Biochemist: The target is the flagellar biosynthesis regulator FlhF from Phyllobacteriaceae, possibly just one domain: MLNFAYLDALEDDQSSARDSERQIYQKALDLINEAECGEASIGARSEAIHFNIRMWSFFMEDLARPDNACAAEFKAGFISVGIFVLKRLQAMRNDPKLDFTAVKEINETILAGLGRENENLS

The starting binder is a nanobody: QVQLVETGGGLVQPGGSLKLSCAASGSTSNILYMGWYRQAPGKQRELVATMNVVGEINSEDSVKGRFTISRDNAKNTVYLQMNSLKPEDTAVYYCNALSVDGRLVQYWGQGTQVTVSS

Here is the predicted structure of the unmutated complex.
Amino acid sequence: MLNFAYLDALEDDQSSARDSERQIYQKALDLINEAECGEASIGARSEAIHFNIRMWSFFMEDLARPDNACAAEFKAGFISVGIFVLKRLQAMRNDPKLDFTAVKEINETILAGLGRENENLS
Amino acid sequence: QVQLVETGGGLVQPGGSLKLSCAASGSTSNILYMGWYRQAPGKQRELVATMNVVGEINSEDSVKGRFTISRDNAKNTVYLQMNSLKPEDTAVYYCNALSVDGRLVQYWGQGTQVTVSS
């Protein structure tokens, strides 16, 4: 059910789909930033980890669908990034010394690439 | 648009070493990973090694311990140090990059020939 609603939003038009993706990555980063704040609530780290796991798991499942038309090398490349992110997030559950630096940089890189054209001036 | 240029290929004897370089130029912001694939005659292109934007390495089992991927952050360049080369390593080696520019985009270099021959 959730996959159909999300896919419907993405298929309406390309501009609307990119706005939705930016919003999801922005929320993932907002939760990380809240968890890194000096006044972060007790559950903030766990909430940031959980949301980022759900977001990346969803994207990985979508790319793994048999009817996904993307080239195999293209899918393998992005999937390898996602596998790294998910493995890091799972490790963070069990090791409070591991921080969000790697996950944050990957999410920021993607968000910037989906970002505003006027800021990049192409 | 990103341009990838490979250098460092050549002919080498079994057991020898080569170091490949891949320089990225153009719109290099937002590259998620760079790395190397290879294609032997009559075979499909296969992964050799990649390094993502945070420095994590993914490499194929048959080259682990013999090939090392590294990066020069200042030059937007990745390297593949190939040691203990075997005839089965003979292939065209292609640089590959995955970037985000409104969407995910793959870039490929022209390839550089590596020939390992006794």

Where do they meet?

Structural biologist: On a largely hydrophobic, helical surface of the target. One stretch presents Phe74, Gly77, Phe78 and Phe84, and another Ile106, Thr109, Ile110 and Gly113, followed by Arg116 in a loop. All three binder CDRs take part. Numbering is sequential along each chain and follows no antibody scheme. The structures, and every gain, loss or neutral effect, are computed rather than measured.

Biochemist: Take the starting binder as our template, the best design so far. Its CDR1 Tyr33 rests on target Gly77, and its CDR2 Val53 grazes target Glu105, Ile106 and Thr109. Are Y33R and V53F together expected to increase affinity?

Structural biologist: No; a large decrease is expected, and the mutant has no reliable pose. A charge near nonpolar surface or an oversized ring could be responsible, but their effects can't be separated.

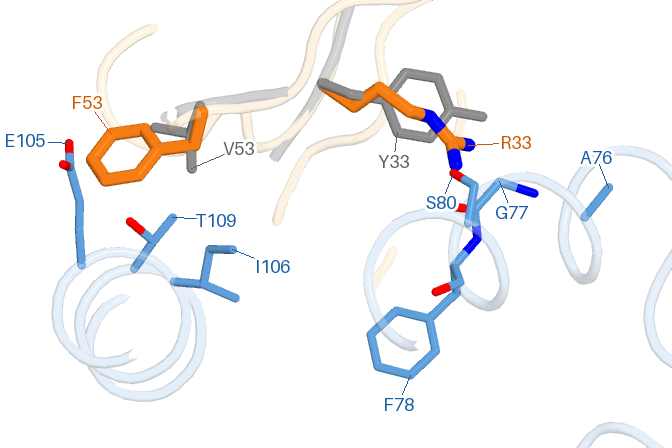
Y33R and V53F laid onto the template's pose near target Gly77 and Ile106, with old side chains gray, new ones orange and target residues blue. These views use one predicted model apiece and draw its polar contacts as dashes; the description keeps to bonds found in a majority of the models.

Biochemist: CDR3 Leu104 lies against target Phe74 and Phe78. How would you sort L104V: stronger binder, weaker binder or no change?

Structural biologist: Stronger, by prediction, so this becomes the template. Valine keeps both aromatic contacts, and binder Gln106 gains a hydrogen bond to the backbone of target Phe74. The shorter side chain may let the loop settle closer.

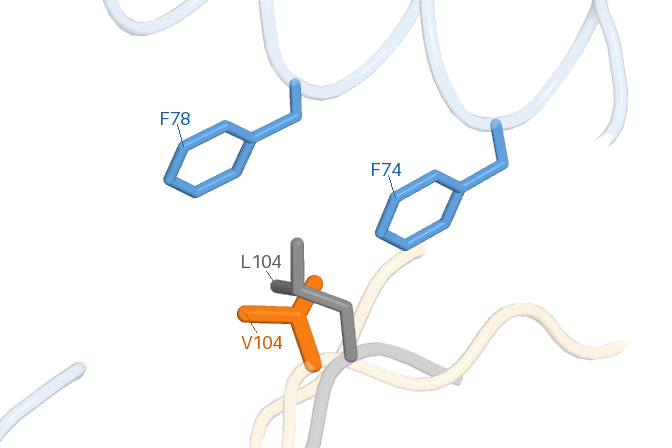
L104V beside target Phe74 and Phe78.

Biochemist: Binder Val53 now touches target Ile106, while binder Val54 nestles among target Phe84, Ala102, Glu105 and Ile106. What do you predict for target engagement with V53H and V54W?

Structural biologist: Probably much weaker engagement, with no dependable placement of the binder. Two rings may need more room than these valines leave.

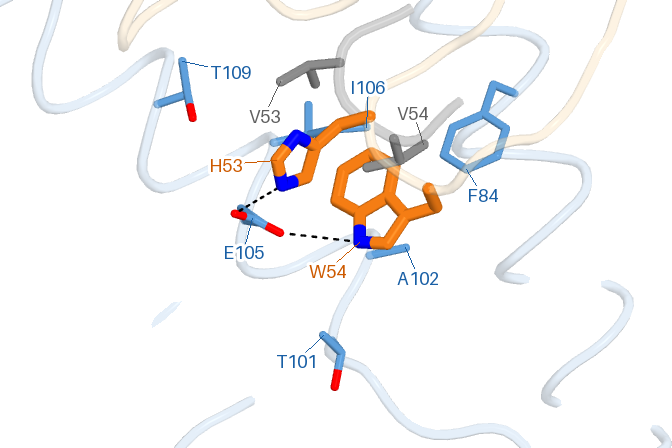
V53H and V54W with target Phe84, Ala102, Glu105 and Ile106.

Biochemist: CDR1 Ser29 only brushes target Thr109. Is binding affected by S29E?

Structural biologist: It's predicted to stay about the same, so the template keeps serine. Glutamate forms a salt bridge with target Arg116, but at the interface's edge that may only just repay the cost of displacing water.

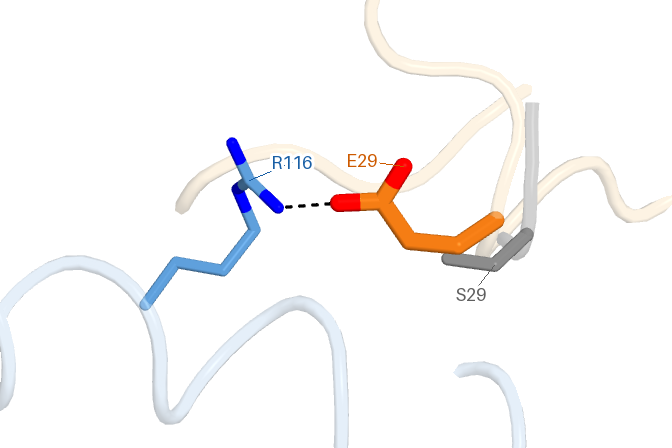
S29E with target Arg116.

Biochemist: Would V54L alone, at the binder's contact with target Phe84, Ala102, Glu105 and Ile106, likely alter its hold?

Structural biologist: Yes, the predicted hold is badly compromised, and no convincing pose emerges. Leucine is also hydrophobic and only one carbon larger, which suggests this spot is strict about size or branching.

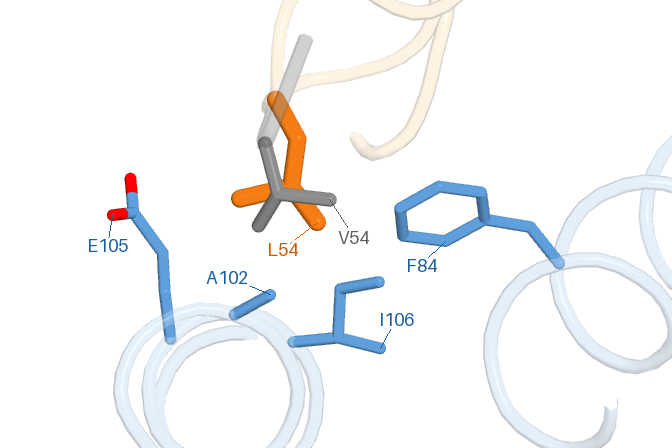
V54L among target Phe84, Ala102, Glu105 and Ile106.

Biochemist: CDR1 Asn30 meets target Ala112 and Gly113, and CDR3 Val100 covers target Ile110, Gly113 and Leu114. In your opinion, does the mutant with N30L and V100T bind better or worse than the template?

Structural biologist: Far worse in the prediction, with no trustworthy pose. Threonine may bring an unsatisfied hydroxyl to a hydrophobic patch, or leucine may fit poorly where asparagine sits.

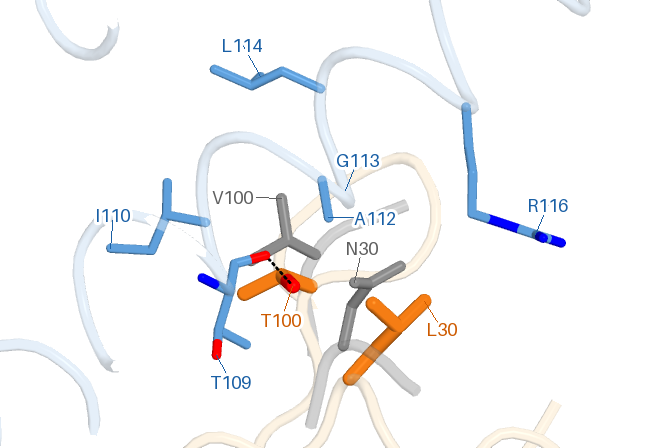
N30L and V100T near target Ile110, Ala112, Gly113 and Leu114.

Biochemist: CDR3 Asp101 makes only glancing contact with target Gly113. Is D101G expected to increase affinity?

Structural biologist: No; a large decrease is expected, and the binder can't be placed reliably. So small a contact doesn't explain that. Glycine may make the loop too flexible to position its neighbors.

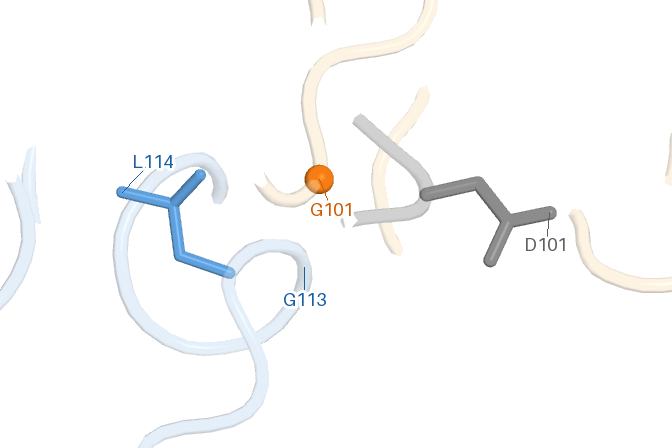
D101G laid onto the template's pose beside target Gly113 and Leu114.

Biochemist: S29D with D101L changes the binder's light contacts with target Thr109 and Gly113, respectively. Stronger, weaker or no change?

Structural biologist: A weaker binder, as computed. The new aspartate forms a salt bridge with target Arg116, while leucine merely skims target Gly113, Arg116 and Glu117. Leucine may be left exposed in polar surroundings, though either substitution could carry the cost.

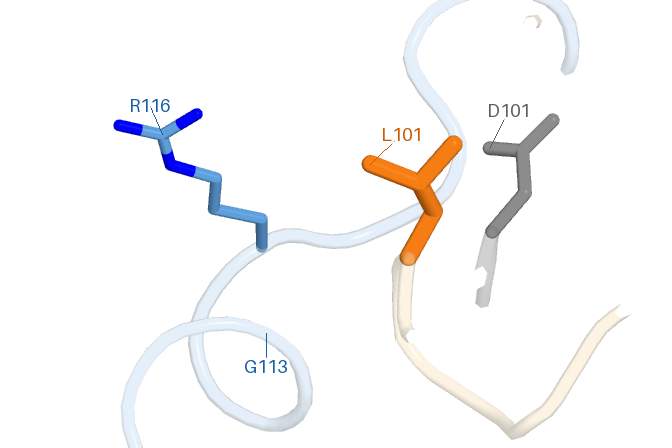
D101L near target Gly113 and Arg116.

Biochemist: V54N replaces the binder's valine beside target Phe84 and Ile106, and V104L the one on target Phe74 and Phe78. What is the pair's predicted consequence for engagement?

Structural biologist: Probably much weaker engagement, without a credible pose. Restoring leucine undoes an earlier gain, and asparagine plausibly adds a penalty by bringing a polar amide into a mostly nonpolar niche.

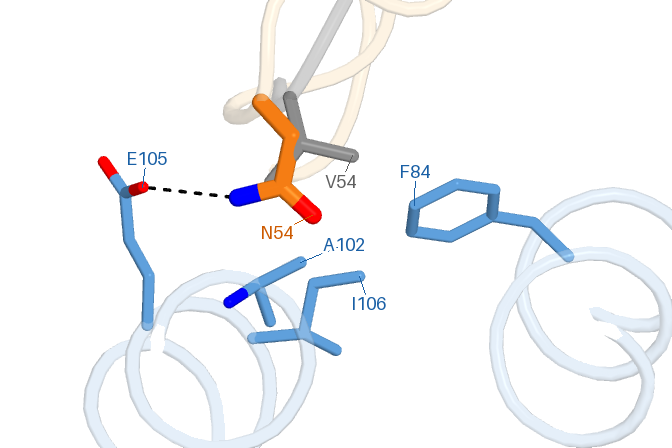
V54N with target Phe84, Ala102, Glu105 and Ile106.

Biochemist: CDR1 Leu32 spans target Phe78, Thr109 and Ile110. Is binding impaired, preserved or enhanced by L32I?

Structural biologist: Impaired, the prediction says. Isoleucine keeps target Phe78 and Thr109 but loses Ile110. The two side chains have the same atoms, so the position of the branch probably matters.

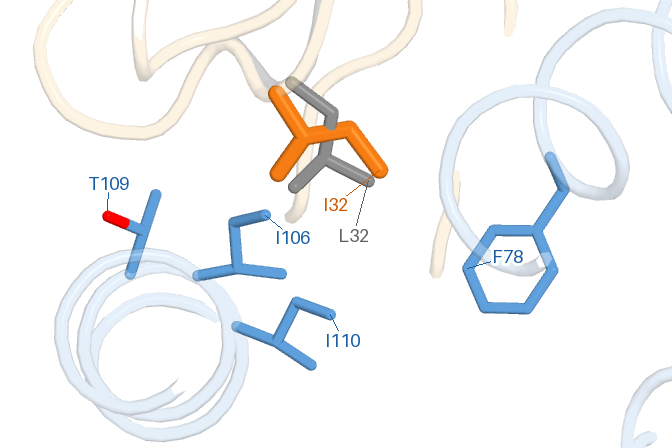
L32I with target Phe78, Thr109 and Ile110.

Biochemist: Return to binder Asn30, on target Ala112 and Gly113, and binder Val100, on target Ile110, Gly113 and Leu114. Would N30K with V100P likely tighten or loosen the hold?

Structural biologist: The modelled hold loosens greatly. Lysine turns to target Thr109 and forms a salt bridge with Glu105. Proline touches target Thr109, Ile110 and Gly113 but misses Leu114, and binder Leu98 picks up target Gly77. The new contacts apparently can't replace the old, and proline may also distort CDR3.

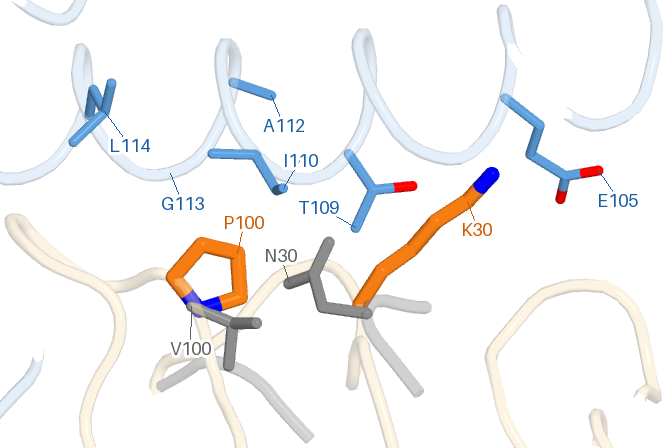
N30K and V100P with target Glu105, Thr109, Ile110, Gly113 and Leu114.

Biochemist: CDR1 Ile31 just reaches target Thr109, and binder Val104 sits on target Phe74 and Phe78. How do you think a mutant with I31G and V104M compares with the template?

Structural biologist: It's predicted to bind more poorly. Glycine makes no lasting contact, and methionine trades target Phe74 for Ile110. Binder Asn30 and Leu32 also lose target Gly113 and Phe78, respectively, suggesting a shift in CDR1 that either substitution might cause.

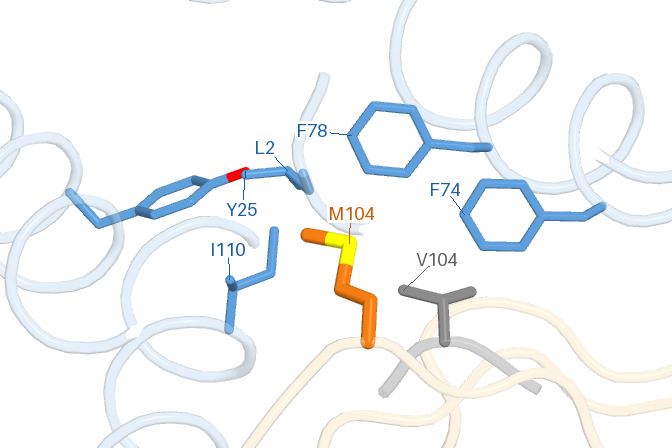
V104M near target Phe74, Phe78 and Ile110.

Biochemist: CDR3 Leu98 also presses against target Phe74 and Phe78. Is L98V expected to increase affinity?

Structural biologist: No; a decrease is expected. Valine keeps Phe74 but seems too short to reach Phe78. Binder Tyr33 and Tyr37 gain hydrogen bonds to the target backbone, and binder Asn58 meets target Ser80, but contacts from binder Asn30 to target Gly113 and binder Gln106 to target Glu73 disappear. Extra hydrogen bonds apparently don't make up for the lost packing.

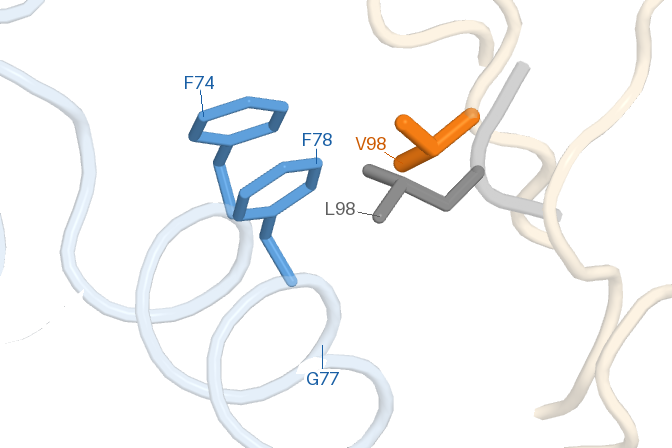
L98V beside target Phe74, Gly77 and Phe78.

Biochemist: Binder Ile31 grazes target Thr109, and CDR2 Asn58 grazes target Ser80. Which bin takes I31F with N58T: stronger, weaker or unchanged?

Structural biologist: Weaker, by prediction. Neither new side chain touches the target consistently, and binder Asn30 again loses target Gly113. The ring seems to add bulk without finding a partner, though threonine may share the blame.

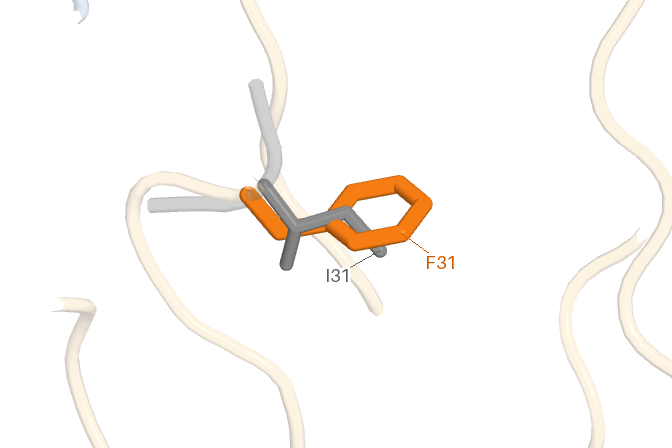
I31F, with no target residue close enough to be drawn.

Biochemist: The template still carries only L104V. Its Tyr33 rests on target Gly77, and its CDR2 Asn52 brushes target Phe84. What do you predict for engagement with Y33N and N52L?

Structural biologist: Probably stronger engagement, and both substitutions join the template. Asparagine hydrogen-bonds to the backbone of target Gly77, while leucine lies against target Val81 and Phe84. Binder Leu98 gains target Gly77, although binder Val53 and Gln106 lose their packing with target Ile106 and Glu73, respectively. Glycine leaves its backbone accessible to a small polar group, and leucine suits a hydrophobic patch, so either or both may help.

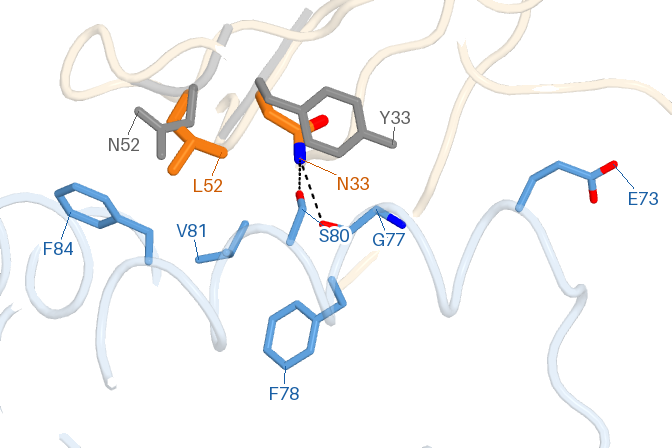
Y33N and N52L with target Gly77, Val81 and Phe84.

Biochemist: Here binder Asn58 lightly touches target Ser80, and binder Asp101 skims target Gly113 and Arg116. Is binding impaired, preserved or enhanced by N58R with D101N?

Structural biologist: Enhanced, as computed, making this mutant the template. Arginine lies against target Ser80 and hydrogen-bonds to it, while asparagine only brushes target Gly113, Arg116, Asn118 and Leu121. The binder's framework Tyr37 gains a hydrogen bond to the backbone of target Gly77, and its Leu52 reaches target Ser80, though its Leu32 loses target Phe78. Arginine's reach is a plausible explanation, but removing aspartate's charge could matter too.

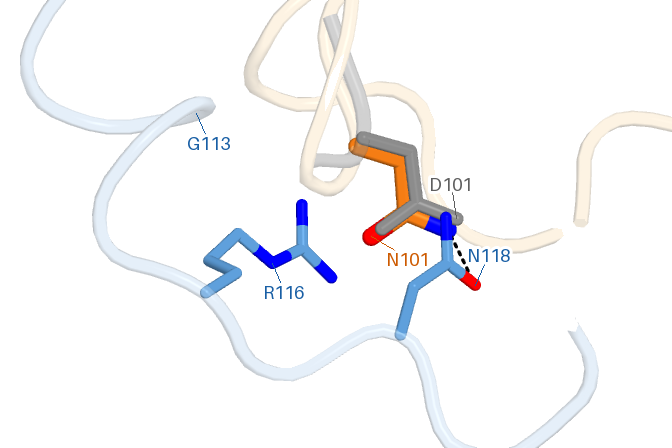
D101N near target Gly113, Arg116 and Asn118.

Biochemist: Binder Asn30 sits against target Gly113, and binder Asn101 has those faint contacts from target Gly113 to Leu121. Would N30D with N101D likely tighten or loosen the hold?

Structural biologist: It's predicted to loosen greatly. Binder Asp30 forms a salt bridge with target Arg116 in place of the Gly113 contact, and binder Asp101 grazes target Gly113, Arg116 and Glu119. A close approach of like charges, binder Arg103 and target Arg18, also disappears, yet that doesn't rescue it. Lost packing or added negative charge near an acidic target residue may outweigh those benefits.

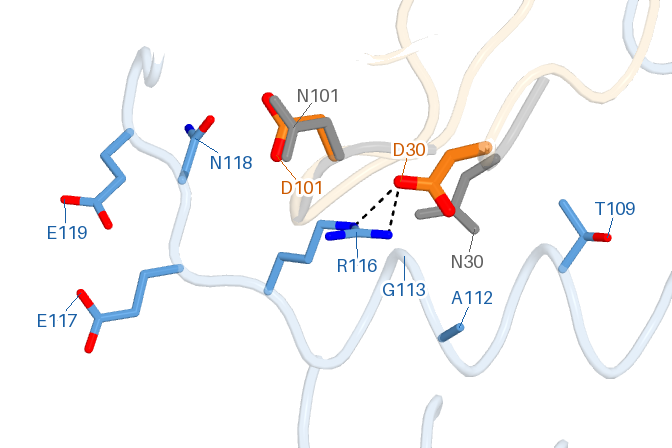
N30D and N101D with target Gly113, Arg116 and Glu119.

Biochemist: Which design comes out best overall?

Structural biologist: The one carrying Y33N, N52L, N58R, D101N and L104V. It is predicted to be far better than the start, with a confidently modelled interface. Its sequence is: QVQLVETGGGLVQPGGSLKLSCAASGSTSNILNMGWYRQAPGKQRELVATMLVVGEIRSEDSVKGRFTISRDNAKNTVYLQMNSLKPEDTAVYYCNALSVNGRVVQYWGQGTQVTVSS

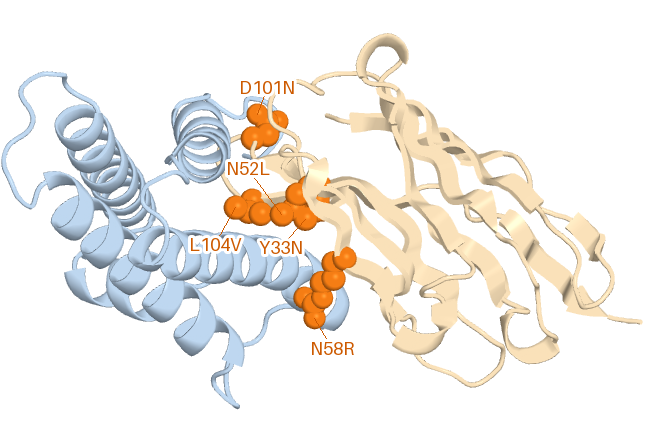
The whole final complex, with the target pale blue, the binder pale orange and side chains that differ from the start as orange spheres.

Biochemist: So what does this target want from a binder?

Structural biologist: The predictions favor closely fitted aliphatic side chains: binder Leu98 and Val104 on target Phe74 and Phe78, binder Leu32 and Val100 around target Ile110, and binder Leu52 and Val54 around target Phe84. Shape matters, since trading leucine for valine helps at binder position 104 and hurts at 98, against the same two rings.

Around that core, the favored design hydrogen-bonds to the target backbone through its Asn33, Tyr37, Gly102 and Gln106. Its Asn30 rests on target Gly113, and its Arg58 reaches target Ser80. The evidence for binder Asn33 with Leu52, and Arg58 with Asn101, comes only in pairs.

The predictions argue against enlarging binder Val54, moving the branch of Leu32 or putting glycine at 101. Less certainly, because the substitutions are paired, they disfavor polar residues at 54 and 100 and replacing Asn30. They also favor preserving packing over adding peripheral salt bridges, as no mutant that gains one to target Arg116 or Glu105 improves on its template.